The target is a protein of the thioesterase superfamily, from Pseudomonadota.

Target sequence: MENRKHIHTTRIAMRWGDMDALGHVNNTVYFRYMEQARIEWLLQIGSDFDSRHGPVLVNAQCSFLRQLKYPCEVEVKSYIGAVGRSSFEASYEIRRADLPEVVFAEGTAKIVWVDFDLEKSIPLPEDLRQLLTNPAPVA

Starting minibinder sequence: GTVTITLSVEKDENGNWVPVAEVEYEDPDYDYYFNFPYYLYYFDDDDDLHLAPVYVSVYLKKKN

Modelled complex:
Amino acid sequence: MENRKHIHTTRIAMRWGDMDALGHVNNTVYFRYMEQARIEWLLQIGSDFDSRHGPVLVNAQCSFLRQLKYPCEVEVKSYIGAVGRSSFEASYEIRRADLPEVVFAEGTAKIVWVDFDLEKSIPLPEDLRQLLTNPAPVA
Amino acid sequence: GTVTITLSVEKDENGNWVPVAEVEYEDPDYDYYFNFPYYLYYFDDDDDLHLAPVYVSVYLKKKN
């Protein structure tokens, strides 16, 4: 059993267009909420990624527990699990900001650091590795 | 029950790398719809990086 570390909380103002004709947030959009949370955290910690070196997504999962509907402020809590040489595993809890005790969806992602010119994985930058293993307190 | 969608890129029986959207469910509590392009990266047998567009259309009916 791995103890995951809470690293970031992202607030996202849901847009009307996040819903589909079924009257709730389209299931694809949950993956974009998790992506937004992931990028926001990386930018916040000053991760040095650009058009050559940076993160890519190699798999993702989402379990849908309750439906989200507009209007809503979405809260995504991000956690870090396993950290490898070139990769890390993240997990996410998607909630309403006004109902923090209820988890609406859970997700995971595997992220690999790459050199886009060489088209190969590369080691996680050392400063990123340190933050993944010793995350700053969540503000 | 709970619906889970897993997105990955896997090697099929013919050696081709294919995007996969695996849907696990039991008696869905809601109608579920997933129908948008998405993309993932994968590494081939030589560890070269590739982009795989995932085009998935899934519709699950609520259980009565």

All structures and binding outcomes described here are computed predictions, and none is an experimental measurement.

## Round 1: I5K + F34W + D48S

Q: The binder's I5, on its first strand, forms a backbone hydrogen bond with target C62 and rests against target F64. Binder F34, on the third strand, touches target N27, T28 and F31, and binder D48, on the fourth, forms a salt bridge with target K120. What does I5K + F34W + D48S do?

A: Predicted binding is greatly reduced, so the starting sequence remains the working design. The variant cannot be placed reliably on the target. A charge beside target F64, a bulkier ring and the removal of a salt bridge could each contribute.

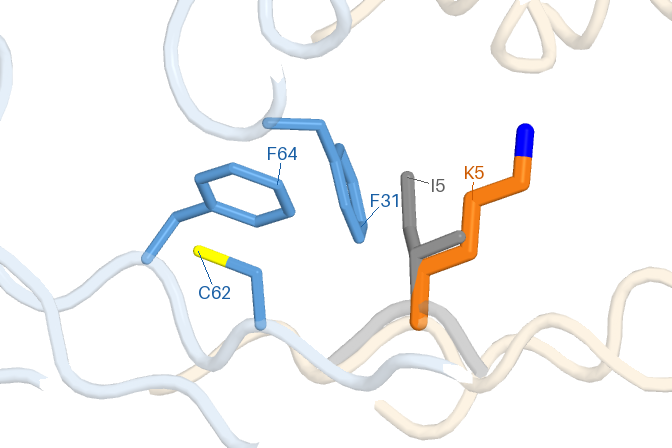
The I5K change beside target F31, C62 and F64, with the old side chain in gray, the new one in orange and target residues in blue. In every panel, a dashed line is a polar contact in that particular model; the description keeps to bonds found in a majority of the models.

## Round 2: Y30L + Y41K + L49N

Q: Binder Y30 touches target Q67. Binder Y41 lies against target V56 and F116 and pairs backbones with L57, while binder L49 meets target V114, F116 and E119 and pairs backbones with E119. How does Y30L + Y41K + L49N fare?

A: It underperforms badly in silico and is dropped. No dependable bound arrangement emerges. Lysine and asparagine probably cover the greasy surface around target F116 poorly, though no single change can be blamed.

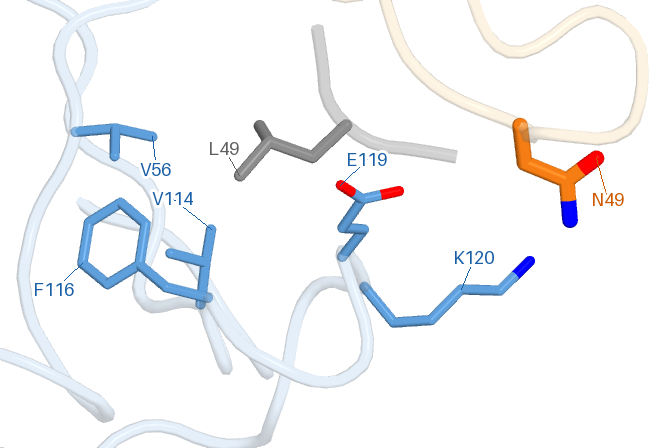
The L49N change, with the variant laid onto the earlier design's pose, near target V114, F116 and E119.

## Round 3: T6L

Q: On the binder's first strand, T6 touches target Q61 and hydrogen bonds to it. What follows from T6L?

A: Predicted binding is essentially unchanged, and T6 stays. Leucine still touches target Q61 but loses the hydrogen bond, suggesting that this bond adds little or that the larger side chain compensates.

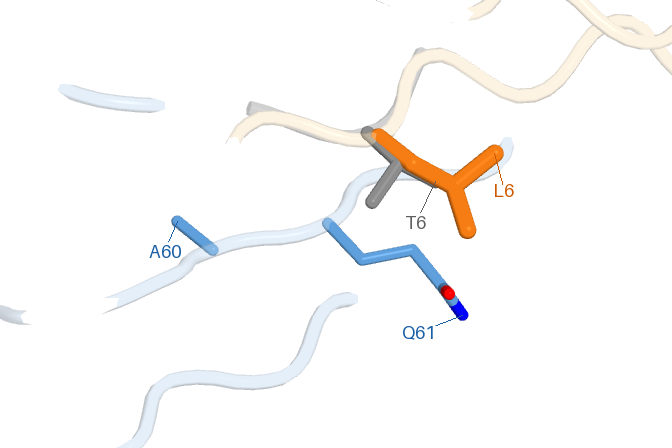
The T6L change beside target A60 and Q61.

## Round 4: T2K

Q: Binder T2 sits in a loop ahead of the first strand, against target L65. Does T2K make a difference?

A: The variant performs about the same in silico and is not kept. Lysine reaches target S63 as well as L65, and binder Y32 picks up target N27. These added contacts apparently bring little net benefit.

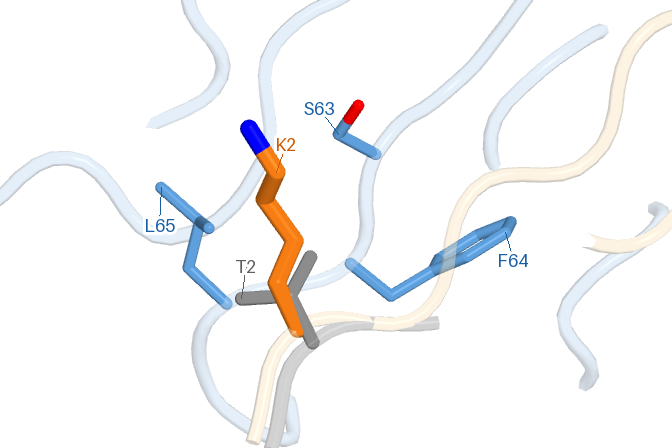
The T2K change beside target S63, F64 and L65.

## Round 5: L40E

Q: Binder L40, on the third strand, lies against L57 and N59 of a target strand. What happens with L40E?

A: The change is predicted to destabilize the complex severely, and L40 stays. The variant has no reliable position on the target. A likely cause is the cost of stripping water from a charged carboxylate beside the nonpolar target L57.

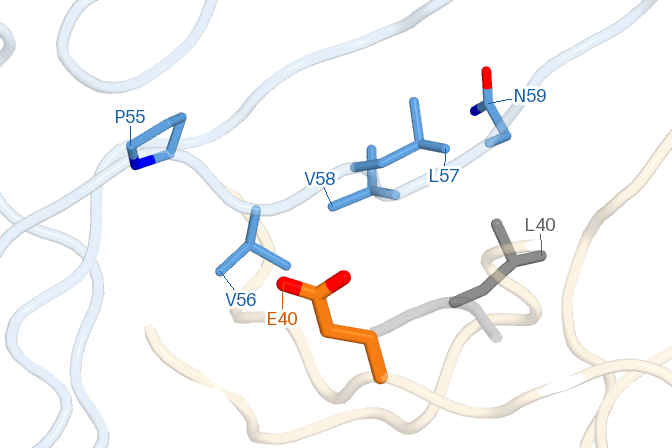
The L40E change beside target L57, V58 and N59.

## Round 6: L7I + F34E + F43L

Q: Binder L7 touches target F31 and pairs backbones with A60. Binder F34 lies on the target helix at N27, T28 and F31, and binder F43 covers target V112, V114 and S121. What comes of L7I + F34E + F43L?

A: This is expected to be a much weaker binder, and it is set aside. I7 keeps the old contacts and also leans on target A60. E34 hydrogen bonds to target N27 but leaves T28 and F31, and L43 no longer reaches target V114. Binder Y30 and Y32 also lose target Q67 and F64, respectively. The new polar bonds probably cannot repay the loss of two aromatic rings, though the changes are not tested separately.

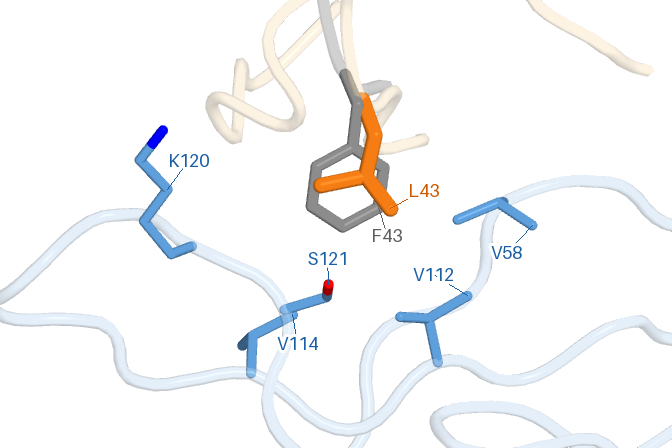
The F43L change beside target V112, V114 and S121.

## Round 7: I5L + D31S + D47G

Q: Binder I5 contacts target C62 and F64. Two binder aspartates only graze the target: D31, on the third strand, near L22 and H24, and D47, on the fourth, near E119 and K120. How does I5L + D31S + D47G compare?

A: It outperforms the starting sequence in silico and becomes the working design. L5 keeps the backbone bond to target C62 and rests on F31 instead of F64. S31 makes a backbone hydrogen bond with target H24, while G47 remains at the fringe. Binder Y32 gains a hydrogen bond to target Q67, and a few contacts lapse, including that of binder F34 with target T28. Leucine's shape or the removal of negative charge may help, but the credit belongs to the set.

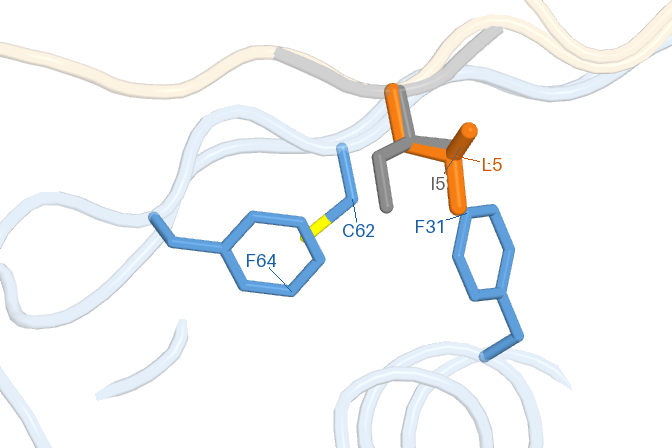
The I5L change beside target F31, C62 and F64.

## Round 8: F43S

Q: The ring of binder F43 spans V112, V114 and S121 on the target's strands. What is the effect of F43S alone?

A: It is predicted to weaken binding, so F43 stays. Serine makes no lasting contact with the target, and binder L49 loses target F116. The two target valines seem to need a sizeable nonpolar partner, which may also steady the neighbouring contacts.

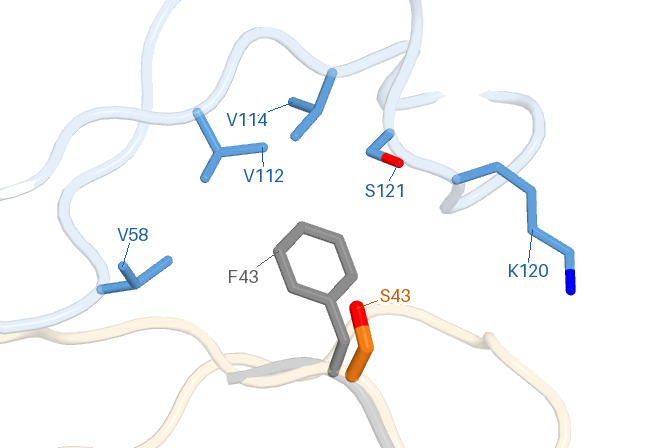
The F43S change beside target V112, V114 and S121.

## Round 9: L7E

Q: Binder L7 pairs its backbone with target A60 and sets its side chain against target F31. How does the complex respond to L7E?

A: Predicted binding is sharply reduced, and the change is discarded. No trustworthy model of the complex results. Glutamate could in principle make the same backbone bond, so the likely trouble is its charge next to the ring of target F31.

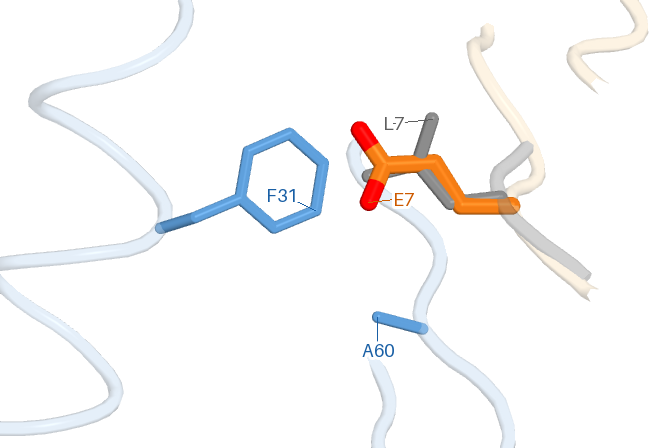
The L7E change beside target F31 and A60.

## Round 10: L5Y + L7M + F43A

Q: Binder L5 and L7 share target F31 and pair backbones with target C62 and A60, while binder F43 covers target V112, V114 and S121. Where does L5Y + L7M + F43A lead?

A: The variant is expected to be a far weaker binder, and the working design stands. Its placement is too uncertain to read contacts from. Alanine probably uncovers the valines as serine does, and tyrosine and methionine may fit poorly around target F31.

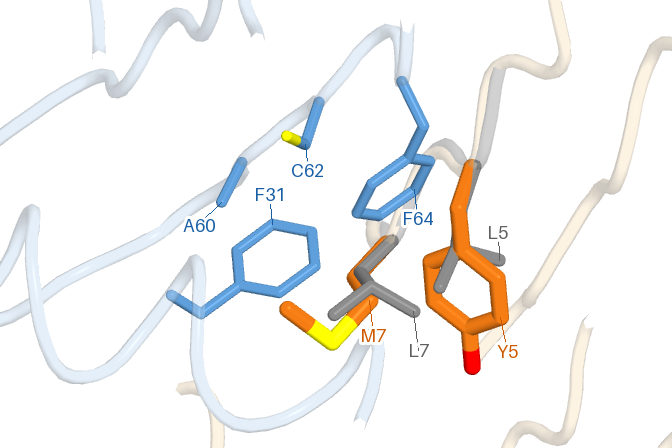
The L5Y + L7M changes beside target F31, A60, C62 and F64.

## Round 11: Y32M

Q: Binder Y32, on the third strand, now touches target N27 and F64 and hydrogen bonds to Q67. What does Y32M bring?

A: It is predicted to strengthen binding and joins the working design. Methionine keeps the contacts with target N27 and F64 and gives up the bond to Q67. Binder V3 now rests against target F64, and binder Y30 touches target H24 and hydrogen bonds to N27. A slimmer, flexible side chain plausibly lets its neighbours settle closer.

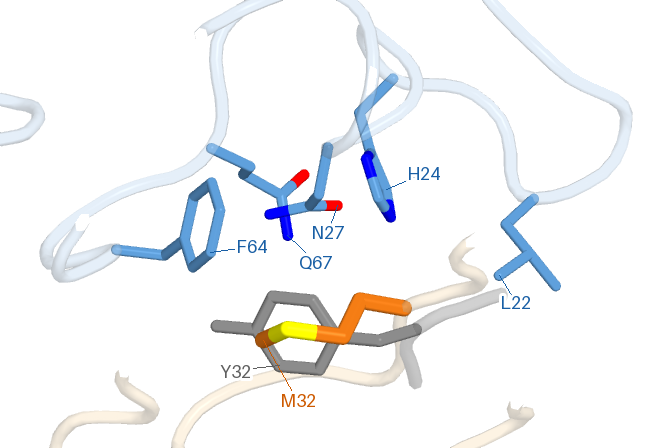
The Y32M change beside target H24, N27, F64 and Q67.

## Round 12: L40F

Q: In the working design, binder L40 lies along target L57, V58 and N59. How does L40F turn out?

A: It underperforms in silico, and leucine is retained. Phenylalanine keeps those contacts and adds target A60. Binder S8 also reaches target N59, and binder Y38 hydrogen bonds to target E35. These gains do not explain the result, although the rigid ring may fit less comfortably than leucine.

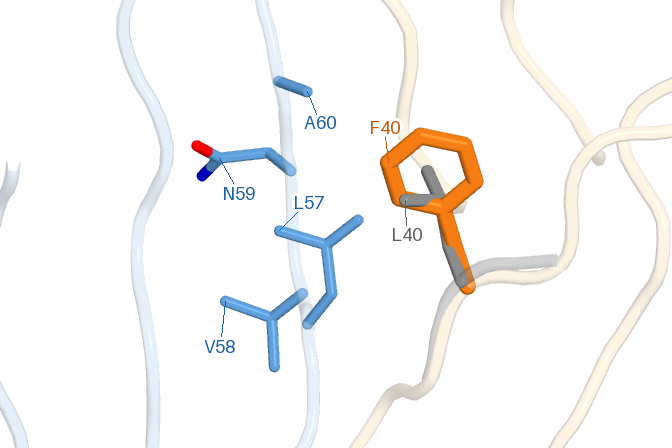
The L40F change beside target L57, V58, N59 and A60.

## Round 13: S31P

Q: Binder S31 makes a backbone hydrogen bond with H24, in a target loop. What happens with S31P?

A: The change is predicted to destabilize the complex and is not adopted. The bond with target H24 survives, but neighbouring binder Y30 loses its hydrogen bond to target N27. Proline restricts the backbone and may bend this stretch of strand out of its preferred shape.

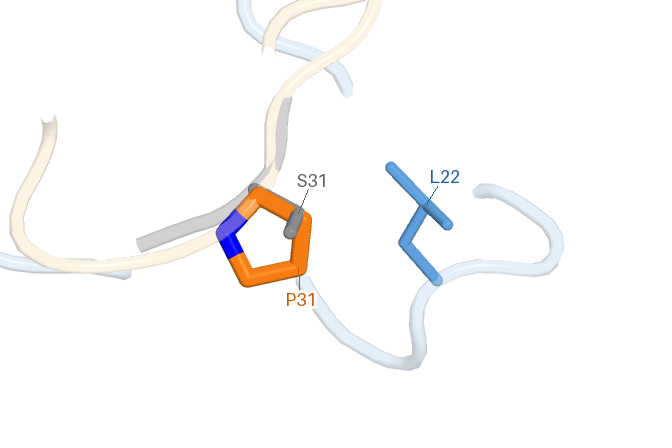
The S31P change beside target L22.

## Round 14: L5I + S31D + M32Y

Q: Binder L5 contacts target F31 and C62, binder S31 bonds to target H24, and binder M32 touches target N27 and F64. What results from L5I + S31D + M32Y, which leaves D47G as the only difference from the start?

A: Predicted binding is greatly reduced, so L5, S31 and M32 stay. I5 touches both target F31 and F64, D31 keeps the bond to target H24 and adds L22, and Y32 still meets target N27 and F64. Around them, binder V3 loses its side-on contact with target F64, binder Y30 loses its bond to target N27, and binder F34 shifts from target N27 to T28 and F31. The fit of these neighbours may be what matters, and D47G alone seems unable to account for the earlier gains.

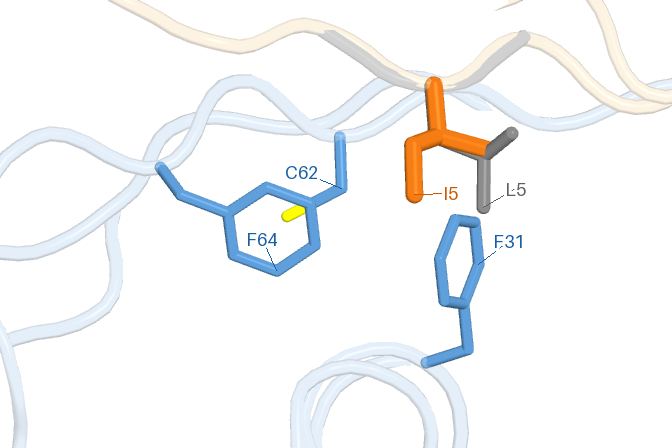
The L5I change beside target F31, C62 and F64.

## Round 15: Y59A

Q: Binder Y59, on the fourth strand, rests on L22 in a target loop. What does Y59A do?

A: Predicted binding is about the same, and the working design keeps Y59. Alanine has no persistent contact with the target, and binder N35 loses a backbone hydrogen bond to target T28. Binder Y33, however, now touches target D20 and L22, which may make up the difference.

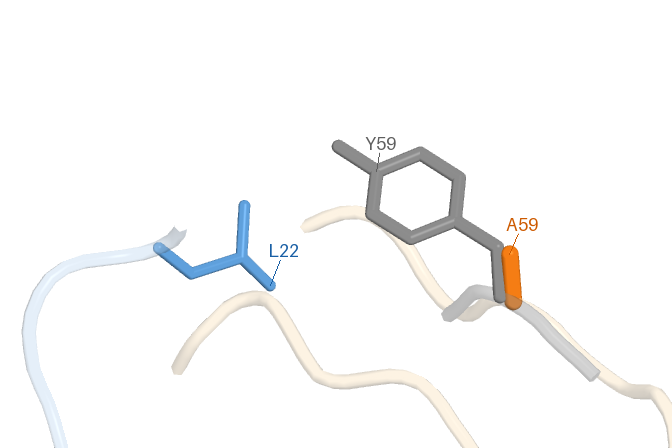
The Y59A change beside target L22.

## Round 16: L5M + L49Y + Y59W

Q: Binder L5 meets target F31 and C62, binder L49 meets target V114, F116 and E119, and binder Y59 meets target L22. How does L5M + L49Y + Y59W perform?

A: It is predicted to weaken binding and is not carried forward. Each new residue keeps its predecessor's contacts, and others appear, including binder F36 on target F31. However, binder L40 loses target V58 and binder Y41 loses target F116. The larger Y49 may crowd Y41 away, though its effect is not isolated.

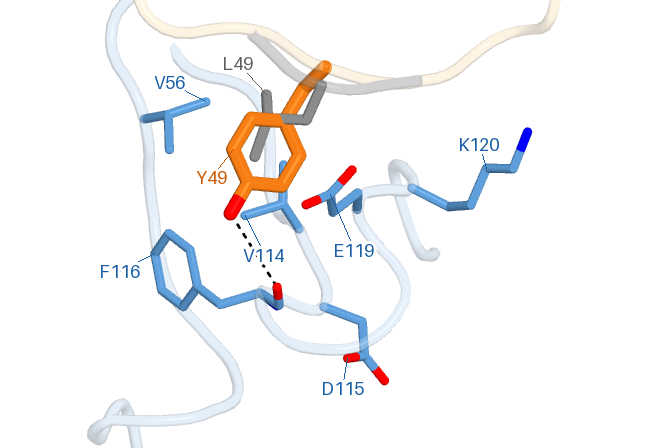
The L49Y change beside target V56, V114, F116 and E119.

## What the target wants

The best design is that of round 11, carrying I5L + D31S + Y32M + D47G, and it is expected to be a much stronger binder than the start.

Final sequence: GTVTLTLSVEKDENGNWVPVAEVEYEDPDYSMYFNFPYYLYYFDDDGDLHLAPVYVSVYLKKKN

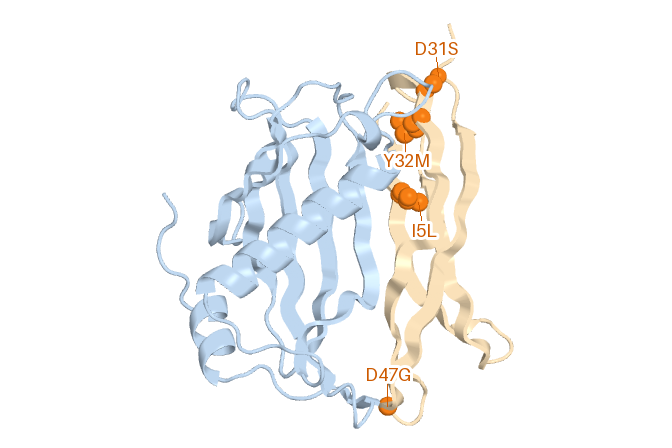
The whole final complex, with the target in pale blue, the binder in pale orange and the side chains that differ from the start as orange spheres.

The predictions favor a binder that combines backbone pairing with well-fitted nonpolar side chains. Binder V3, L5 and L7 pair with target F64, C62 and A60, and both leucines rest on target F31. The case for a nonpolar residue at position 7 rests on a single change, whereas leucine at position 5 is supported only in combinations.

Along target V56 to N59 and V112 to S121, the interface is carried by binder L40, Y41, F43 and L49. The predictions prefer leucine to glutamate or phenylalanine at 40, and a large hydrophobic ring at 43. Tyrosine at 41 and leucine at 49 also look worth keeping, on the evidence of grouped changes. Near target H24, N27 and F64, they favor methionine over tyrosine at binder position 32 and serine over proline at 31. Binder positions 2, 6 and 59 tolerate the single changes tried.

The changes to avoid, by these predictions, are negative charge at binder positions 7 and 40, a small side chain at 43, extra bulk at 40 and proline at 31. Added contacts alone are a poor guide to predicted binding, which seems to depend on how each side chain fits with its neighbours.